Interviewer: What surface of the target does this nanobody cover?

Designer: It covers a patch of mostly beta strand on an oxidoreductase molybdopterin-binding domain-containing protein, where valines and a methionine lie among charged side chains. All structures and binding effects described here are predicted, and none is measured.

Interviewer: The target sequence is: MKKILLGLSVLMITLTITVKTQAQSITISGEGITPLTITKGMFVDMKQVVVMAKAHDEKVHRYSGVTIADLLTKAGVMLGDSAKKHTVTSYIIVTAADNYKAIYTLAEIDPLFANRSIILADREDKKALPVQDGPFQIIVPGEKKHGRWIRQVTGIQVVQVK

The starting nanobody is: EVQLVESGGGLVQPGGSLTLSCAASGFTFGLYIMAWYRQAPGKKRELVAAVSDTGTTNYMDSVKGRFTISRDNAKNSVYLQMNSLRAEDTAVYYCAAFDVYNVAKEYWGQGTLVTVSS

Co-folded model of the target and the binder:
């Protein structure tokens, strides 16, 4: 009696789910600063803030993310009292994945000058942004038109008027 | 201990007015967004109005022009003045507080019932 040991290897077909999230990164650049790429991991470790703003759907949503001021400061941009001259002569260009662009003055970003917080959000009402808007969107509270609510942000460039 | 205590709910006729109050304690009131939410039977809770730590207000469209949110930081209180009330405004109204700088911190009151009935 020879017992043939058929090893039943249950080959679980391991679906290699690529854990690679479609993490969009954001590059911050400009004259006199070292370019900085903000990954999703770096973003979630930055100070998070909440703003309420009315979206295109005519509903007020709770957005959370990082202020543009804090993103610029992380990249080495000087803001506040020591930088007033630079702030009033500078702007940023924000670029979307489809190359749509808008500008913001540095003065409307700097909390020394502006009373509202313009943020880069990654969440709407505690959920990830809708696919068409995310992973990162600019939220401009109190602005009636949404043309500066840049979707799918990929870059922020600091520019000084010469 | 954080507490949000709503008051001022009740029965009111269509076209009538009501003022809701929310007294807050146990947190630094000036660092919070204060909001009123409502939940009608069988419906999801929805934002009615919010006032930021800097005084910026937001309203749902159906209440804009009829409702006014305000805050009194000296009294740690937020108010909702409701005018021109309609049957569809019938709901439990909740006071909420959201920490501007800690997105995990949110607080809710127990709610106060507003009934708009002819």
């Amino acid at each position: 009696m020879k017992k043939i040991l058929l090893g039943l290897s249950v080959l679980m077909i391991t679906l290699t789910i690529t854990v690679k999230t479609q993490a969009q990164s954001i590059t911050i650049s400009g004259e006199g600063i070292t370019p900085l790429t903000i990954t999703k991991g770096m973003f979630v470790d930055m100070k998070q803030v909440v703003v309420m703003a009315k979206a295109h759907d005519e509903k007020v949503h709770r957005y959370s993310g990082v202020t543009i001021a804090d993103l610029l400061t992380k990249a080495g941009v000087m803001l506040g009292d020591s930088a007033k001259k630079h702030t009033v002569t500078s702007y940023i260009i924000v670029t979307a994945a489809d190359n749509y662009k808008a500008i913001y003055t540095l003065a409307e970003i700097d909390p020394l000058f502006a009373n509202r917080s313009i943020i880069l959000a990654d969440r709407e009402d505690k959920k990830a942004l809708p696919v068409q808007d995310g992973p990162f969107q600019i939220i401009v509270p109190g602005e009636k038109k949404h043309g500066r609510w840049i979707r799918q942000v990929t870059g922020i460039q600091v520019v000084q008027v010469k | 201990e954080v507490q949000l205590v709503e008051s001022g709910g009740g029965l009111v006729q269509p076209g009538g007015s009501l003022t809701l109050s929310c007294a807050a304690s146990g947190f630094t009131f000036g660092l919070y967004i204060m909001a009123w939410y409502r939940q009608a039977p069988g419906k999801k809770r929805e934002l009615v109005a919010a006032v930021s730590d800097t005084g910026t207000t937001n309203y749902m469209d159906s209440v804009k022009g009829r409702f006014t949110i305000s805050r009194d930081n000296a009294k740690n209180s937020v108010y909702l003045q409701m005018n021109s009330l309609r049957a569809e405004d019938t709901a439990v109204y909740y006071c909420a507080a959201f920490d501007v700088y800690n997105v995990a911190k949110e607080y809710w009151g127990q709610g106060t019932l507003v009934t708009v009935s002819s």

With each chain numbered sequentially, not by an antibody scheme, how do the two meet?

Designer: The binder's Ile33, Leu47, Ala50, Asn58 and Val103 together cover the target's Val50, Met52 and Val60. In CDR3, Phe98 lies against target Arg62, Tyr101 rests on target Lys47 and Val49, and Val100 hydrogen-bonds to target Val50, backbone to backbone. Salt bridges join binder Asp61 to target Lys54, and binder Glu106 to target Arg62 and Lys126.

Interviewer: The first trial is Asn102Tyr, in CDR3. How does it fare?

Designer: It is predicted to bind far worse than the starting design. Asn102 has no steady contact with the target, and the tyrosine variant cannot be placed with confidence. The loop may not accommodate a large ring here, but the contacts do not explain the loss.

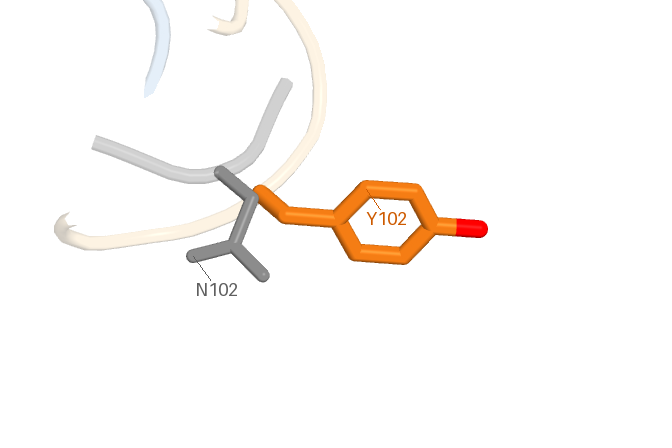
Asn102Tyr is laid onto the earlier design's pose, with the old side chain gray and the new one orange; target residues, blue in close-ups, are too distant to be drawn. Each close-up shows one of several predicted models, with close polar atoms joined by dashes; the discussion ignores those that don't recur across predictions.

Interviewer: What about Phe98Val, also in CDR3?

Designer: Predicted binding is far worse. Phenylalanine offers target Arg62 a broad, flat ring, whereas the valine variant has no reliable bound arrangement. A short, branched side chain probably cannot cover the same surface.

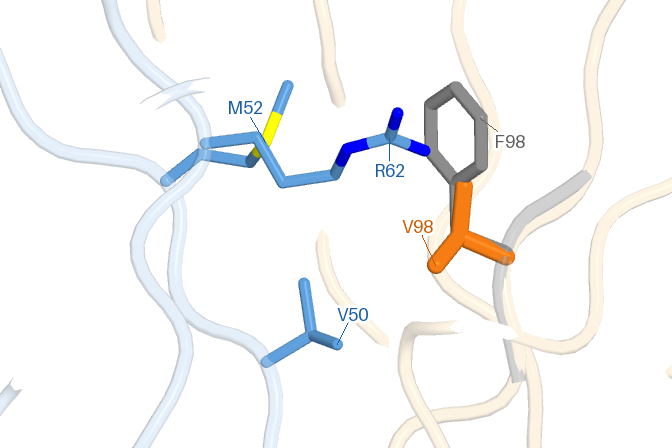
Phe98Val is laid onto the earlier design's pose, with target Val50, Met52 and Arg62.

Interviewer: What happens when Ala104Asp puts an acid into CDR3?

Designer: This variant is predicted to bind better, and it becomes the parent sequence, the one on which further mutations are made and judged. Alanine makes no lasting contact, while aspartate just grazes target Lys126. Attraction between opposite charges could help, although no salt bridge appears.

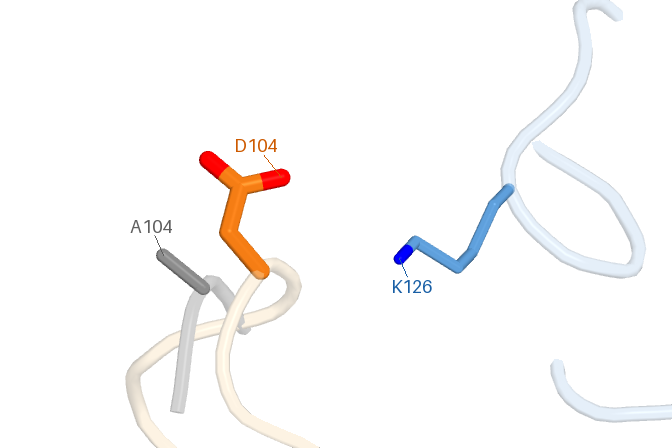
Ala104Asp is shown with target Lys126.

Interviewer: With Asp104 in place, how does Phe98Ile do?

Designer: It is predicted to bind much worse than the parent sequence. The ring that meets target Arg62 is gone, and the isoleucine's placement is too uncertain to assign contacts. Hydrophobic character alone seems insufficient here.

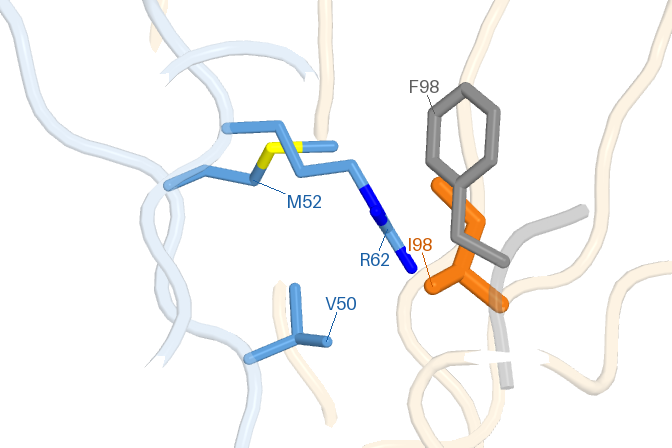
Phe98Ile is shown with target Val50, Met52 and Arg62.

Interviewer: And Phe98Tyr, which adds a hydroxyl to the ring?

Designer: That too is predicted to bind far worse. The modelled complex is unreliable, so I cannot say whether the ring still meets target Arg62. The hydroxyl may lack room or a hydrogen-bond partner.

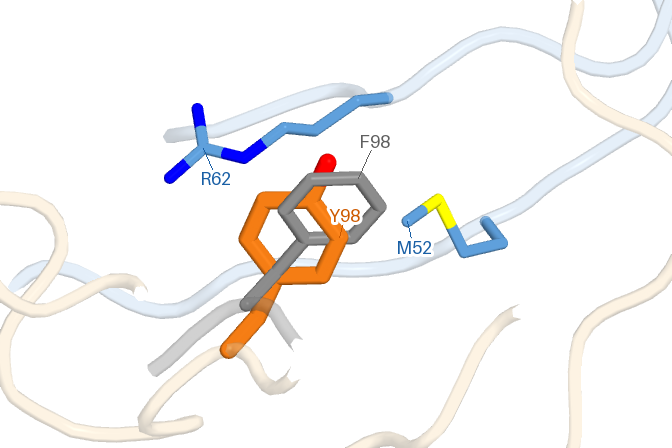
Phe98Tyr appears beside target Met52 and Arg62.

Interviewer: What does Ile33Thr do in CDR1?

Designer: The prediction is much worse binding. Isoleucine sits against target Val50 and Met52, while the threonine variant has no trustworthy placement. Threonine keeps the branched shape but is smaller and polar, which probably suits those nonpolar neighbours poorly.

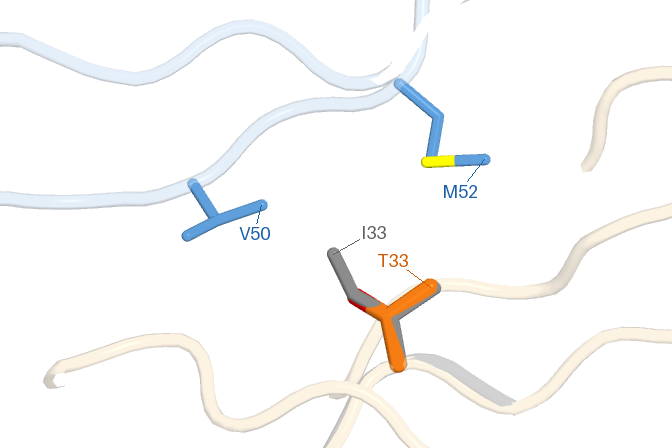
Ile33Thr is laid onto the earlier design's pose, with target Val50 and Met52.

Interviewer: How about Asp99Asn, which removes a charge from CDR3?

Designer: It is predicted to bind better, so Asn99 joins Asp104 in the parent sequence. Old and new residues alike only brush target Val50, and binder Asn58 loses the contact it had with target Met52. These contacts do not account for the gain. A neutral amide might be easier to accommodate near a nonpolar surface.

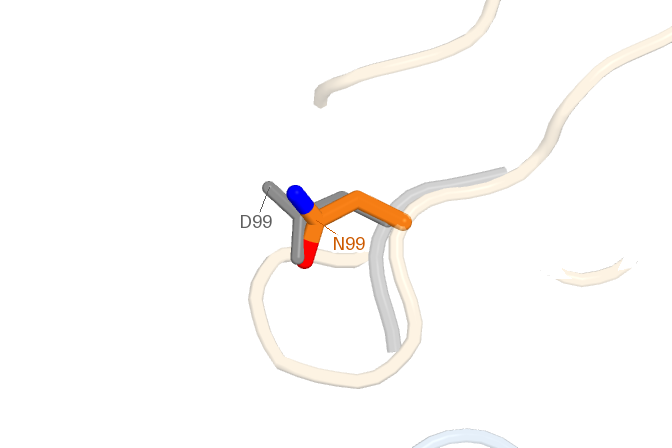
Asp99Asn is shown with no target residue close enough to be drawn.

Interviewer: What comes of Val103Pro, in the same loop?

Designer: Predicted binding is better, and the mutation is carried forward. In the parent sequence, valine touches target Val50 and Lys126. Proline keeps Val50 and exchanges Lys126 for Gln48 and Ser64. Elsewhere, binder Asn58 regains target Met52, while binder Tyr59 loses a backbone hydrogen bond to target Lys54. Proline's ring may fit this spot more closely, and its restricted backbone may steady the loop.

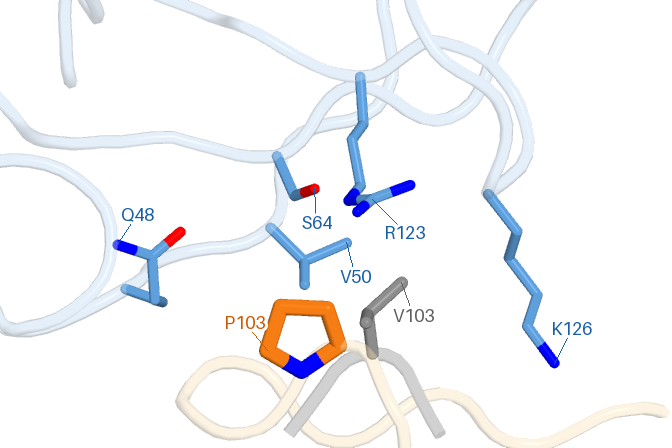
Val103Pro is shown among target Gln48, Val50, Ser64, Arg123 and Lys126.

Interviewer: In CDR2, how does Asn58Trp compare?

Designer: It is predicted to bind worse, so asparagine stays. Tryptophan keeps the contacts with target Met52 and Val60 and adds a hydrogen bond to the Met52 backbone, while binder Pro103 reaches target Arg123. Added contacts do not explain a decline, though fitting in so bulky a ring might cost more than they return.

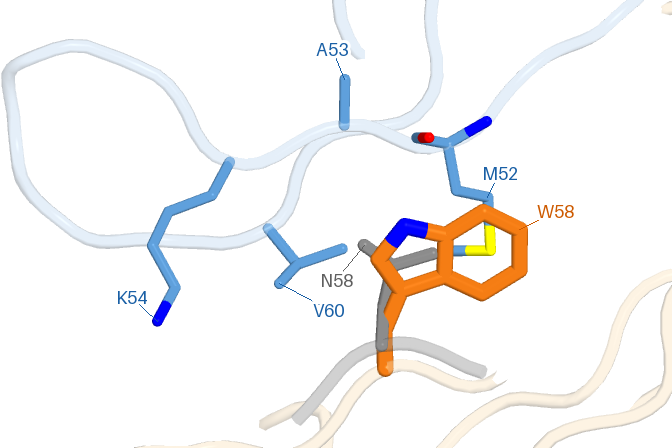
Asn58Trp is shown with target Met52, Ala53, Lys54 and Val60.

Interviewer: What is the result of Phe98Glu, an acid in place of the ring?

Designer: Far worse binding is predicted. In the current parent sequence, Phe98 lies against both Met52 and Arg62 of the target, and the glutamate variant yields no dependable complex. An acid could in principle pair with arginine, but it is probably a poor replacement for a ring beside methionine.

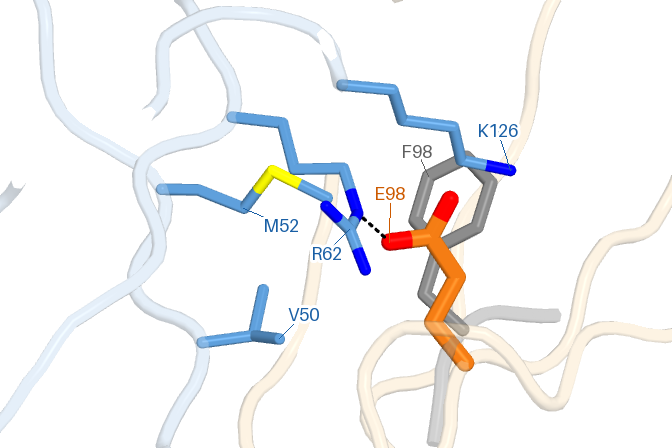
Phe98Glu appears with target Val50, Met52, Arg62 and Lys126.

Interviewer: And Val100Tyr, further along CDR3?

Designer: It is predicted to bind far worse. The backbone hydrogen bond with target Val50 survives, and tyrosine adds packing against target Val49 and Val50 and a hydrogen bond to target Ser117. The loss is not evident from those contacts. One possibility is that the larger side chain strains the loop where it pairs with the target strand.

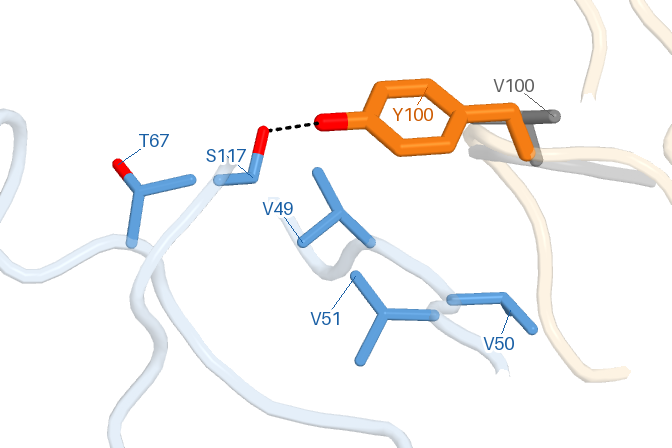
Val100Tyr is shown with target Val49, Val50, Val51, Thr67 and Ser117.

Interviewer: Back in CDR1, what does Ile33Asn give?

Designer: This variant is expected to bind much worse. Asparagine hydrogen-bonds to the backbone of target Val50 but gives up isoleucine's packing on Val50 and Met52. Binder Asn58 also loses target Met52. Together with the threonine result, this suggests that the position needs nonpolar bulk more than a polar group.

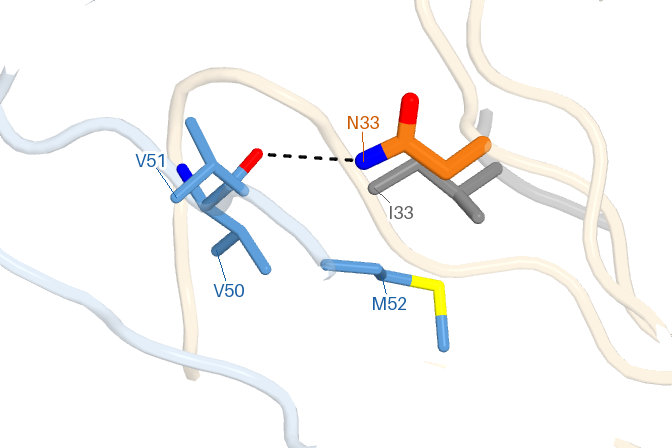
Ile33Asn is shown beside target Val50, Val51 and Met52.

Interviewer: How does Phe98Trp, with its larger ring system, fare?

Designer: It is predicted to bind far worse. Tryptophan still meets target Arg62, and binder Pro103 gains a backbone hydrogen bond to that arginine, but the ring's contact with target Met52 disappears. As with tyrosine, being aromatic appears not to be enough, and exact size and shape probably matter.

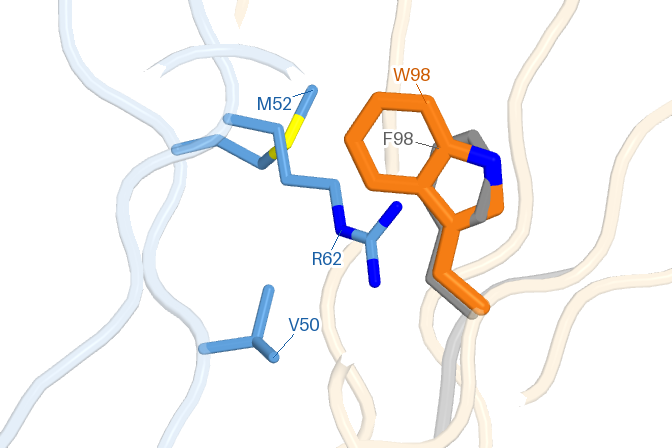
Phe98Trp is shown with target Val50, Met52 and Arg62.

Interviewer: What about Phe98Asp at the same position?

Designer: Again, predicted binding is far worse. Aspartate stays against target Arg62 and forms salt bridges with it and with target Lys126, and binder Pro103 gains a backbone hydrogen bond to Arg62. However, the contact with target Met52 goes, as does binder Glu106's salt bridge to Arg62. The new acid seems to take over an existing partner while giving up nonpolar packing.

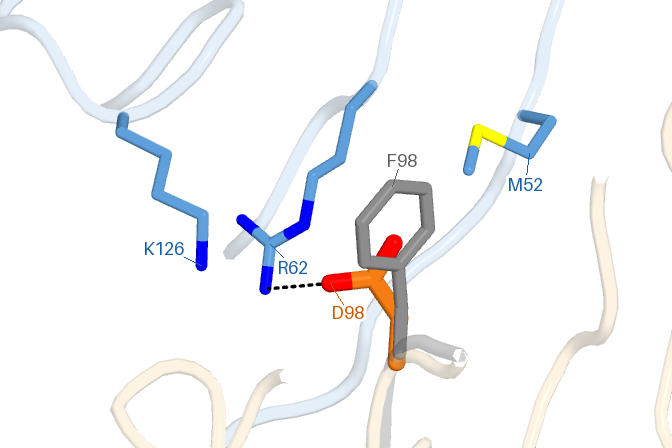
Phe98Asp appears with target Met52, Arg62 and Lys126.

Interviewer: What happens with Pro103Thr in CDR3?

Designer: It is predicted to bind much worse than the parent sequence. Proline sits against target Gln48, Val50 and Ser64, whereas threonine only skims Val50, Ser64 and Lys126. Looser packing and a more flexible backbone could both contribute.

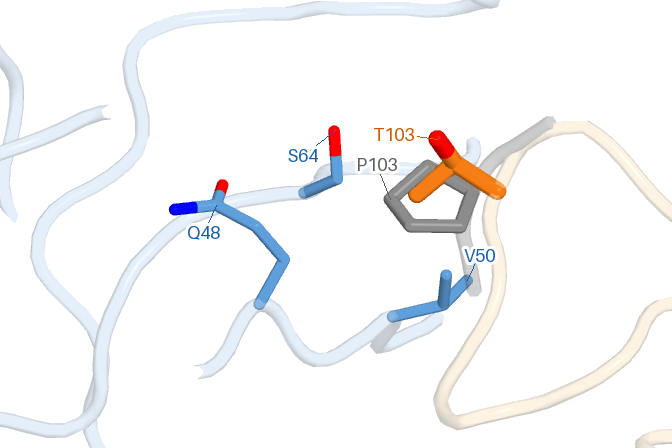
Pro103Thr is shown with target Gln48, Val50 and Ser64.

Interviewer: And Ile33Leu, which swaps one isomer for another in CDR1?

Designer: It is predicted to bind worse, though the drop is smaller than with the polar replacements. Leucine keeps target Met52 but loses Val50. Staying nonpolar seems to help, while isoleucine's branch near the backbone may be what lets it reach both residues.

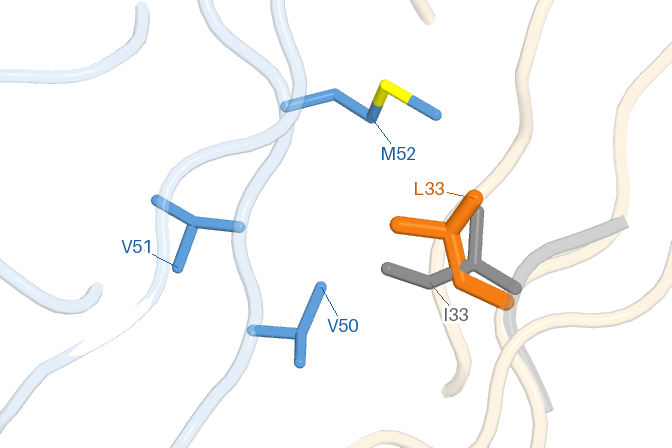
Ile33Leu is shown beside target Val50, Val51 and Met52.

Interviewer: Which design ranks highest overall?

Designer: The one carrying Asp99Asn, Val103Pro and Ala104Asp. It is predicted to bind far better than the starting nanobody, and its interface is modelled with confidence.

Its sequence is: EVQLVESGGGLVQPGGSLTLSCAASGFTFGLYIMAWYRQAPGKKRELVAAVSDTGTTNYMDSVKGRFTISRDNAKNSVYLQMNSLRAEDTAVYYCAAFNVYNPDKEYWGQGTLVTVSS

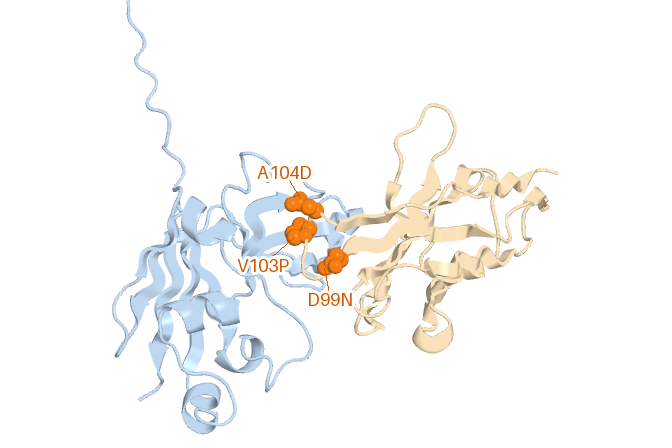
The whole final complex is shown with the target pale blue, the binder pale orange and the side chains that differ from the start as orange spheres.

Interviewer: What does this target want from a binder?

Designer: The predictions favor closely fitted nonpolar side chains over target Val50 and Met52. On the binder, that means isoleucine at 33 to span both, phenylalanine at 98 against target Met52 and Arg62, and proline at 103 against target Gln48, Val50 and Ser64. They also favor neutral asparagine at binder position 99 and aspartate at 104, near target Lys126.

The best design retains the backbone pairing of binder Val100 with target Val50, and the packing of binder Leu47 on target Val60 and of binder Tyr101 on target Lys47 and Val49. It also keeps the salt bridges from binder Asp61 and Glu106, although no trial mutates Leu47, Tyr101 or either acid.

The predictions argue against polar residues at binder position 33, against every tested replacement for Phe98, and against the large aromatic side chains tried at 58, 100 and 102. On this surface, they favor preserving the nonpolar fit over trading it for an extra hydrogen bond or salt bridge.